# A nanobody against the V-type domain of Xenopus MXRA8

Let's begin with the surface our nanobody covers: a stretch of strands and neighbouring loops on the Ig-like V-type domain of matrix remodeling-associated protein 8, from Xenopus laevis.

Here is the target: PESVVVSVTNISTHVGDQGFLTCESYRMVWTQDNLMDRQRVVHWDLYNSQGVYRGERLLDMFSAGEQRIYKDYNQRRISVSESAFQDGNFSLVIKDVSMIDQGLYSCNLHHHYCHLDETVRVQLNIT

And here is the starting binder: DVQLQASGGGSVQAGGSLRLSCVASQNISSFLMMGWYRQVPGSQRERVALITINGIIYAGSVEGRFTISRDNAKNSIYLQMNNLKPEDSAVYYCRALGTRGYWGQGTQVTVSS

Predicted complex (target, then binder):
């Protein structure tokens, strides 16, 4: 178990509303706009608090622009800005939240060649 | 495109107050987030205060001293900065996020001891 001190942002939203889960990094390694490469990726994972031990991958976005959404019910429901690797905004938008969306979200920025990782965590509470 | 105009910066002695304003060129009710960031030379821009659809977020260093607010009728957000410290000196930037992200030009805040 890593002893990393994690600053977790807590947010709440009502069933049926939108969630905006902030994740930002303005370091040049992530926002360099001169490459259409696949070396940089953001992963969004959900660790729910009920009965699921491992995280569920929700979304990937590569610096080249390719995006993958892993569950059919999230298609057209979740998103990350298509300009994320230009402006440092990797925040996740979730439309029409329900109780199944409650949990701990992890935003993971990974650079394949530099072996660099950054992680931001957000607790989403549904009311 | 959305234009953001920040104003209200200036010089003040430690312990003083300033109020920053940011006016958007269009209706702000549809943005997912608007907020204030600051930058000192040689450092990355850092979050100061955000107003999002899910609530308000403050940096720990300003919590209790700064207040962000929003006036939809004036397409504006504000940052009331109280009990200013020399460490608060920076260029302050307004940001808005909708389908795209937008930055305003900065406004300088200088706090002298």
């Amino acid at each position: 178990p890593e002893s990393v001190v994690v600053s977790v942002t807590n947010i709440s939203t009502h069933v049926g509303d939108q969630g905006f889960l902030t994740c930002e990094s303005y370091r040049m390694v992530w926002t360099q706009d001169n490459l259409m490469d696949r070396q940089r990726v953001v992963h969004w994972d959900l660790y729910n608090s009920q009965g699921v031990y491992r995280g569920e991958r929700l979304l990937d976005m590569f610096s080249a622009g390719e995006q993958r959404i892993y569950k059919d019910y999230n298609q057209r429901r979740i998103s990350v800005s298509e300009s994320a690797f230009q402006d440092g905004n990797f925040s996740l938008v979730i439309k029409d939240v329900s109780m199944i969306d409650q949990g701990l979200y992890s935003c993971n920025l990974h650079h394949h060649y530099c072996h660099l990782d950054e992680t931001v965590r957000v607790q989403l509470n549904i009311t | 495109d959305v234009q953001l105009q920040a104003s209200g910066g200036g010089s003040v002695q430690a312990g003083g107050s300033l109020r920053l304003s940011c006016v958007a060129s269009q209706n702000i009710s549809s943005f997912l987030m608007m907020g204030w960031y600051r930058q000192v030379p040689g450092s990355q821009r850092e979050r100061v205060a955000l107003i999002t659809i899910n609530g308000i977020i403050y940096a720990g260093s300003v919590e209790g001293r700064f207040t962000i607010s929003r006036d939809n009728a004036k397409n504006s957000i504000y940052l009331q900065m109280n009990n200013l410290k020399p460490e608060d000196s920076a260029v302050y930037y307004c940001r808005a996020l909708g389908t795209r992200g937008y930055w305003g030009q900065g406004t300088q805040v200088t706090v002298s001891s």

We number each chain sequentially, without an antibody numbering scheme. On the target's strands, F20 lies near Q18 and V93, facing the binder's CDR loops. Target residues E24, Y26 and R27 form a loop that meets the binder's framework, and the target's acidic D87 faces CDR3. All structures here are computed, and every gain or loss in binding is a model's prediction rather than a measurement.

## N54Y

Our first design changes the binder's N54, in CDR2, to tyrosine. The asparagine rests against target I11 and G19 and hydrogen-bonds to T13 and the backbone of Q18 and F20. The model suggests that N54Y leaves affinity far lower than before, and it cannot place the binder reliably. A bulky ring probably cannot reproduce the small amide's bonds to the strand.

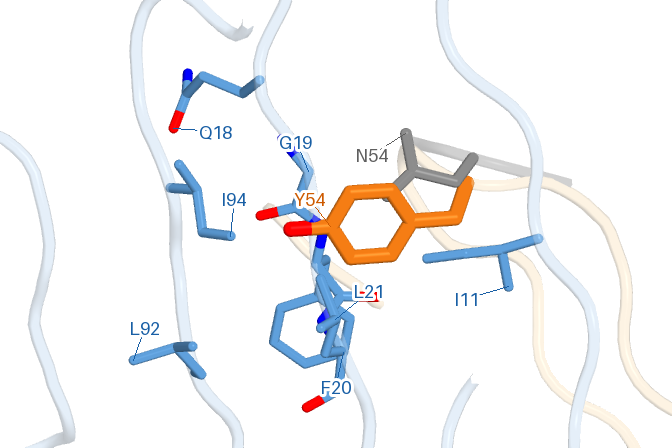
N54Y overlaid on the earlier pose near target I11, G19 and F20, with the old side chain gray, the new one orange and target residues blue. Dashes in these pictures mark polar contacts in a single prediction; a bond that most other predictions lack is treated as absent in the text.

## T52F, I53F and L97H

Next, three changes together. In CDR2, T52 touches target F20 and I53 touches Q18 and F20; in CDR3, L97 touches F20 and N89. The predicted outcome for engagement of the target is a large loss, with no dependable pose. New rings may crowd F20, but we cannot single out a culprit.

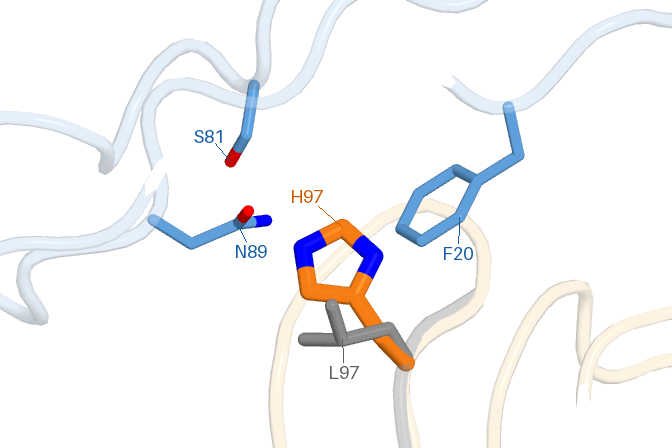
L97H laid onto the earlier pose beside target F20, S81 and N89.

## L32V

In CDR1, L32 lies against target F20 and V93. Carrying L32V, the binder is predicted to interact far more weakly than the best design so far, and its position becomes uncertain. Valine is still hydrophobic, but perhaps too short to reach this patch.

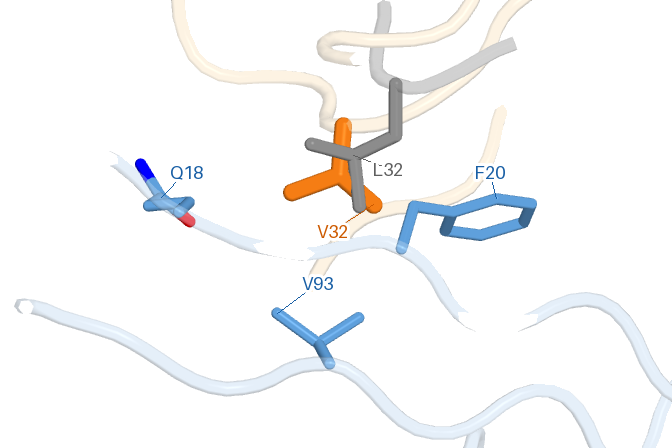
L32V with target Q18, F20 and V93.

## I57T

I57, in CDR2, only grazes target T9 and T22. Predicted affinity after I57T stands far below that of the best design so far, and no clear binding mode emerges. Such light contacts do not explain so large a drop.

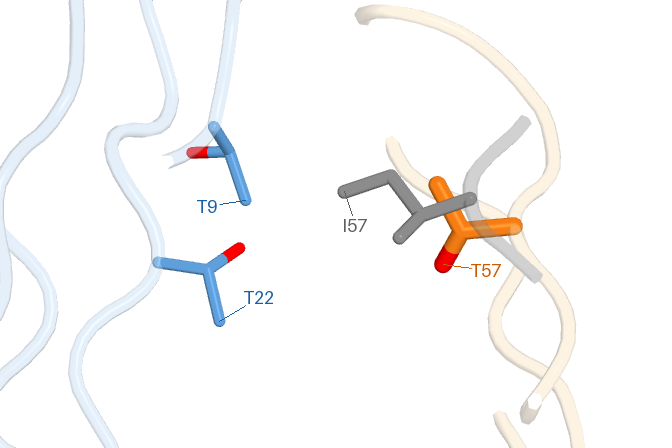
I57T next to target T9 and T22.

## I53R

Now the binder's I53, which leans on target Q18 and F20, becomes arginine. The model suggests that affinity falls sharply, and it settles on no arrangement. A long, charged side chain is probably a poor substitute for compact hydrocarbon against that ring.

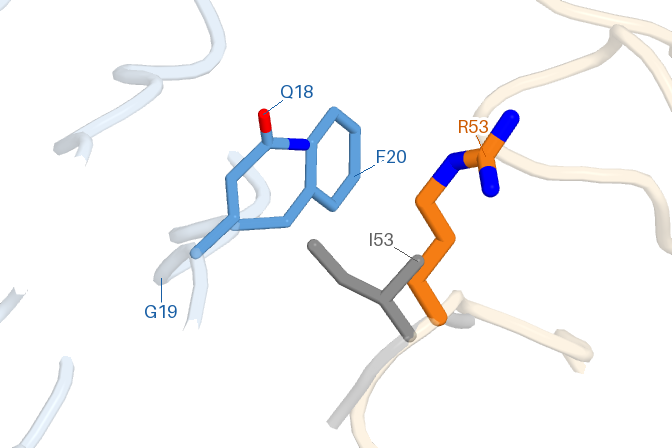
I53R with target Q18, G19 and F20.

## L97F

This design changes only L97, the CDR3 residue touching target F20 and N89. The computed outcome is an improvement. Phenylalanine keeps both contacts and also reaches target S81, plausibly covering the site more fully while staying nonpolar. We carry L97F forward.

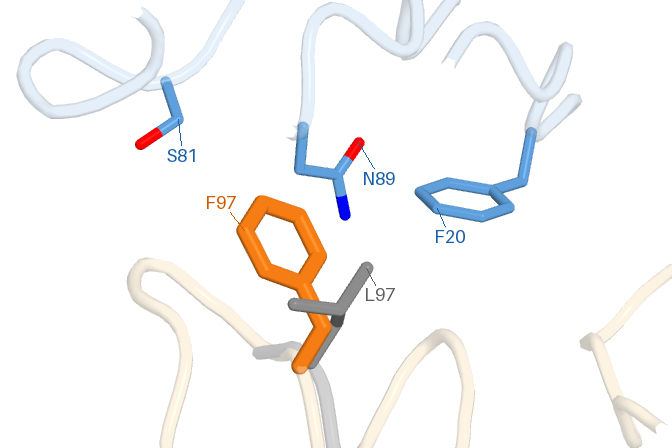
L97F among target F20, S81 and N89.

## T52D

Back in CDR2, T52 sits against target F20. With T52D, the modelled interaction is much weaker than that of the best design so far, and the pose is unreliable. Aspartate presumably brings a charge where the ring offers nothing to balance it.

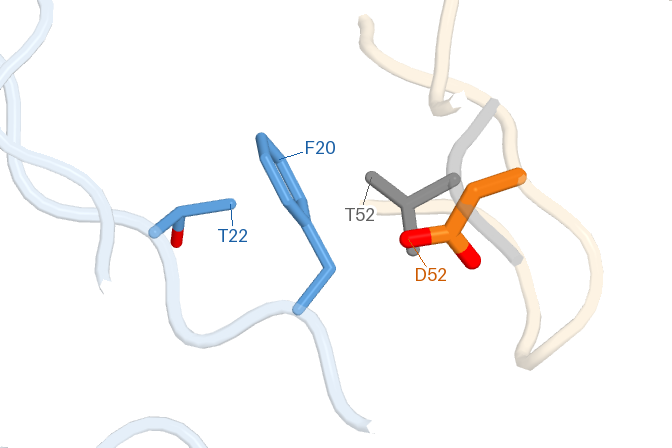
T52D superimposed on the earlier pose, near target F20 and T22.

## T52S

Serine keeps the hydroxyl of T52, that neighbour of target F20, and removes its methyl group. Expected affinity after T52S stands far below that of the best design so far, with no trustworthy placement. So charge cannot be the whole story. Both replacements lack threonine's branched shape, which may support the contact or the loop itself.

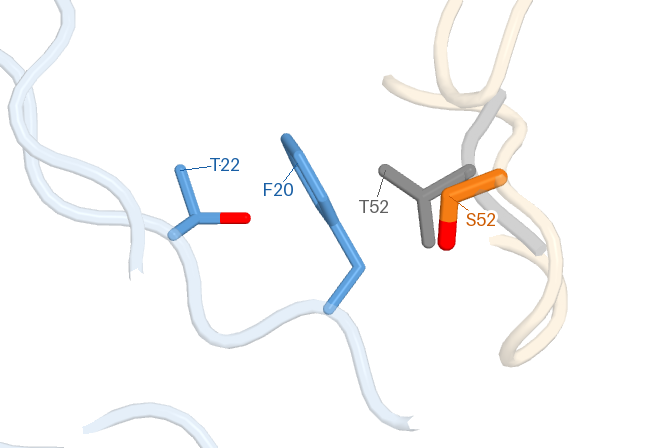
T52S beside target F20 and T22.

## N54Y with F97 present

N54Y comes up again, now in the binder carrying F97. The asparagine still touches target I11 and G19 and bonds to T13 and the backbone of Q18 and F20. The model suggests that the change leaves affinity far lower, without a credible pose. The altered CDR3 apparently cannot compensate for losing this amide.

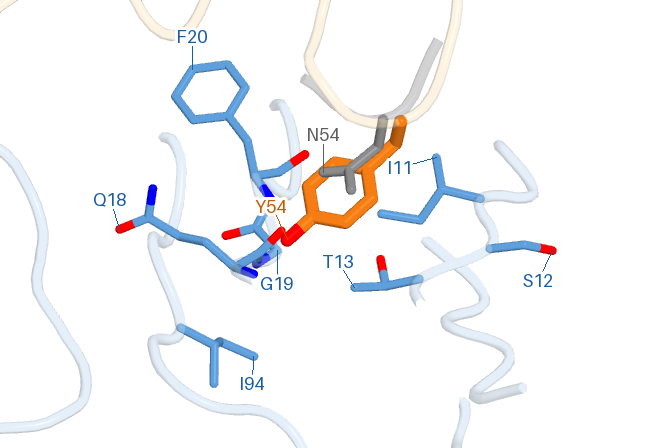
N54Y placed on the earlier pose, with target I11, T13, Q18 and F20.

## T52S, R95P and T99K

Here T52S, next to target F20, joins two CDR3 changes. R95 hydrogen-bonds to target Y26 and forms a salt bridge with D87, while T99 just brushes S81. The predicted outcome is a heavy loss, and the complex is poorly defined. Proline cannot make arginine's bonds, but T52S alone already gives a large drop, so we learn little about the other two.

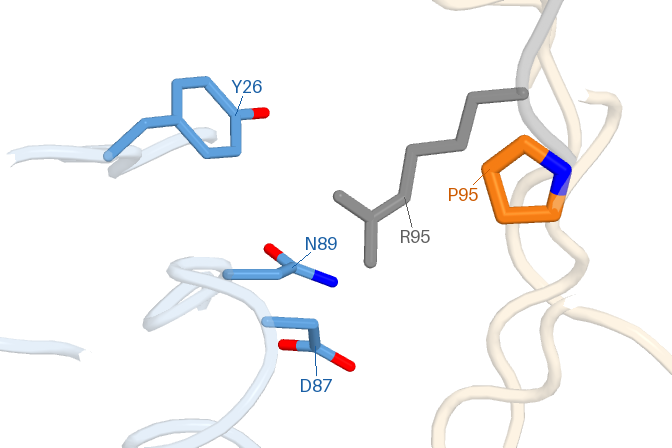
R95P near target Y26, D87 and N89.

## I53N

I53 covers part of target Q18 and F20. Carrying I53N, the binder is expected to interact far more weakly than the best design so far, and the model cannot dock it with confidence. Asparagine is close in size but polar. Taken with arginine, it suggests that this position needs a hydrophobic surface.

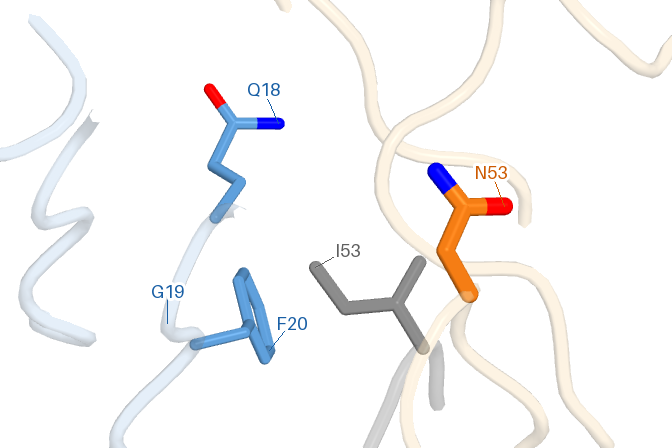
I53N alongside target Q18, G19 and F20.

## F97I

The binder's F97, touching target F20, S81 and N89, becomes isoleucine. Predicted affinity after F97I stands above that of the best design so far. Isoleucine retains only the F20 contact, while framework Q44 gains a hydrogen bond to the backbone of target Y26. Fit, then, may matter more than reach: the branched side chain could let the binder seat differently. We keep I97.

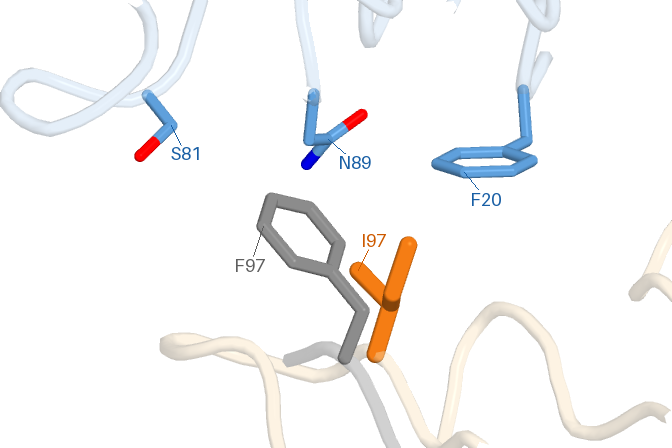
F97I with target F20, S81 and N89.

## L32Y, M33L and G101A

In CDR1, L32 and M33 both touch target F20 at this stage; in CDR3, G101 has no lasting contact. The model suggests that L32Y, M33L and G101A together leave affinity higher than before.

Y32 now spans target F20 and V93, L33 stays on F20, and A101 rests against D87 and bonds to it through its own backbone. The binder's R95 gains a salt bridge to target E24 and a hydrogen bond to the backbone of D87, and the backbone of T99 bonds to target S81. Meanwhile, binder Q44 loses its bond to Y26, and T52 loses touch with F20. Better hydrophobic cover and a better anchored CDR3 may both contribute, but no single change can take the credit. All three go forward.

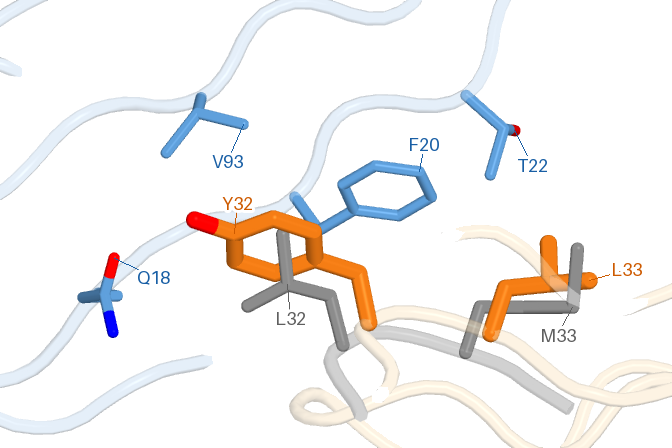
L32Y and M33L near target Q18, F20, T22 and V93.

## I97Q

In the best design so far, I97 touches target F20 and N89. The computed outcome of I97Q is a large loss, leaving the pose in doubt. A polar amide probably makes a poor cover for the ring of F20.

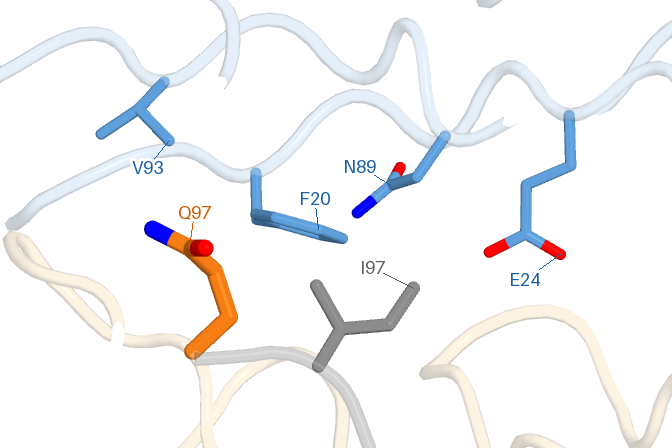
I97Q with target F20, E24, N89 and V93.

## L33V, I53S and R100Q

L33 contacts target F20, I53 contacts Q18 and F20, and R100, in CDR3, only skims S83 and D87. With these three changes, the predicted interaction is far weaker than that of the best design so far, and no firm placement appears. Shrinking two neighbours of F20 could explain it, and serine fits the pattern of polar replacements at 53, though nothing isolates it here.

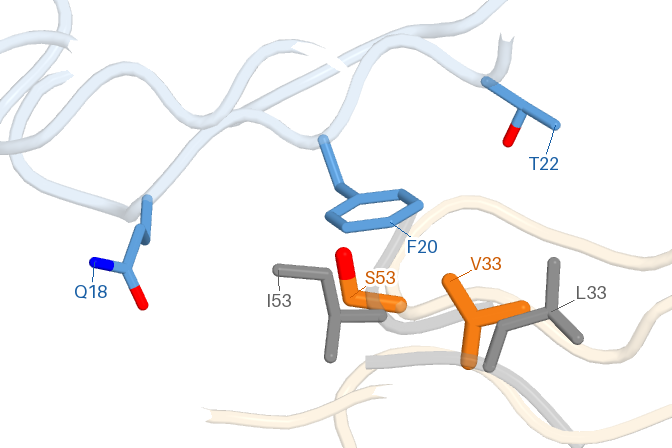
I53S and L33V beside target Q18, F20 and T22.

## I97L

This change restores leucine in place of I97, which meets target F20 and N89. Modelled affinity after I97L stands below that of the best design so far. Leucine touches the same residues, so the contacts alone do not explain the difference. Isoleucine branches closer to the backbone, which may suit the site or steady the loop.

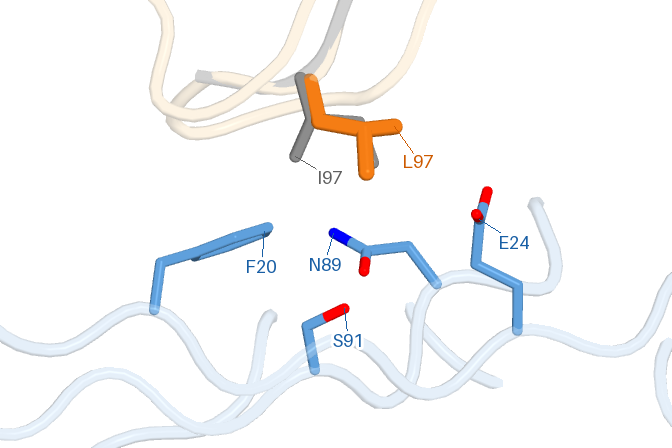
I97L near target F20, E24, N89 and S91.

## Y32F

Y32 lies across target F20 and V93, and phenylalanine removes only its hydroxyl. The model suggests that Y32F leaves affinity about where it was. The same contacts remain, so the ring seems to do the work. We stay with Y32.

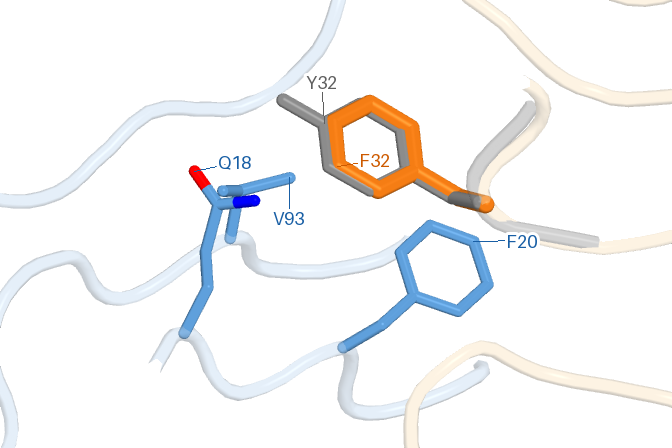
Y32F with target Q18, F20 and V93.

## N54D, I57V and R95L

The binder's N54 touches target I11 and G19 and bonds to the backbone of Q18 and F20. I57 rests on target T9, and R95 pairs with E24 and bonds to the backbone of D87. The predicted outcome of changing all three is a large loss, with no convincing pose. Aspartate lacks the amide's hydrogen-bond donor, leucine cannot form a salt bridge, and valine shortens the reach toward T9; any of these could contribute.

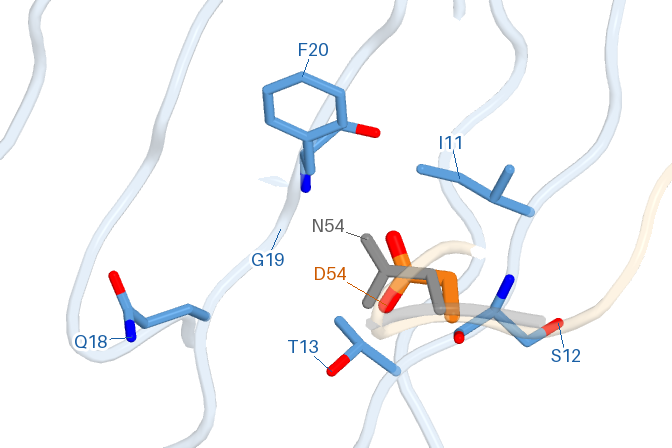
N54D overlaid on the earlier pose near target I11, T13, Q18 and F20.

## What this target wants

The best design overall carries L32Y, M33L, L97I and G101A. It is predicted to bind far better than the start, with a confidently modelled interface.

Here is its sequence: DVQLQASGGGSVQAGGSLRLSCVASQNISSFYLMGWYRQVPGSQRERVALITINGIIYAGSVEGRFTISRDNAKNSIYLQMNNLKPEDSAVYYCRAIGTRAYWGQGTQVTVSS

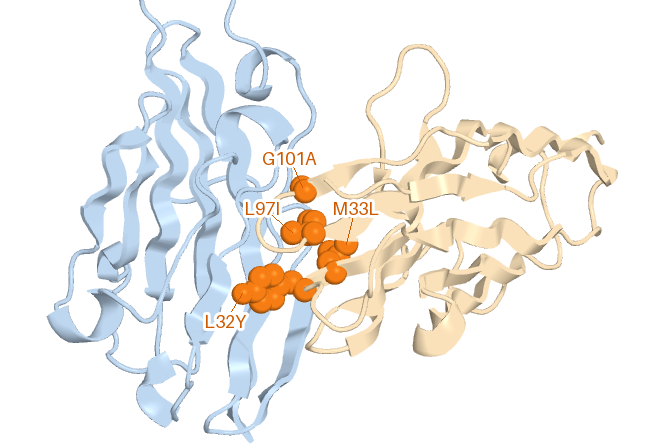
The final complex, with the target pale blue, the binder pale orange and side chains that differ from the start as orange spheres.

The predictions favor a close-fitting hydrophobic collar around target F20, built from binder positions 32, 33, 53 and 97. Position 32 takes tyrosine or phenylalanine about equally well, reaching target V93 too. Leucine serves at 33, although it is never tested alone. Isoleucine suits 53, and at 97 it does better than phenylalanine or leucine.

Around that collar, the favored design keeps specific polar partners. Binder N54 bonds to the target's strand backbone, R95 pairs with target E24, and the CDR3 backbone at T99 and A101 bonds to target S81 and D87. The framework contributes as well, with Y37 and W103 against target Y26, Q44 against R27, and R47 bonding to T9 and T22.

Finally, the predictions argue against polar side chains at binder positions 53 and 97, valine at 32 and tyrosine at 54. They also favor keeping T52 and I57, where even modest changes bring large computed losses despite light contact with the target.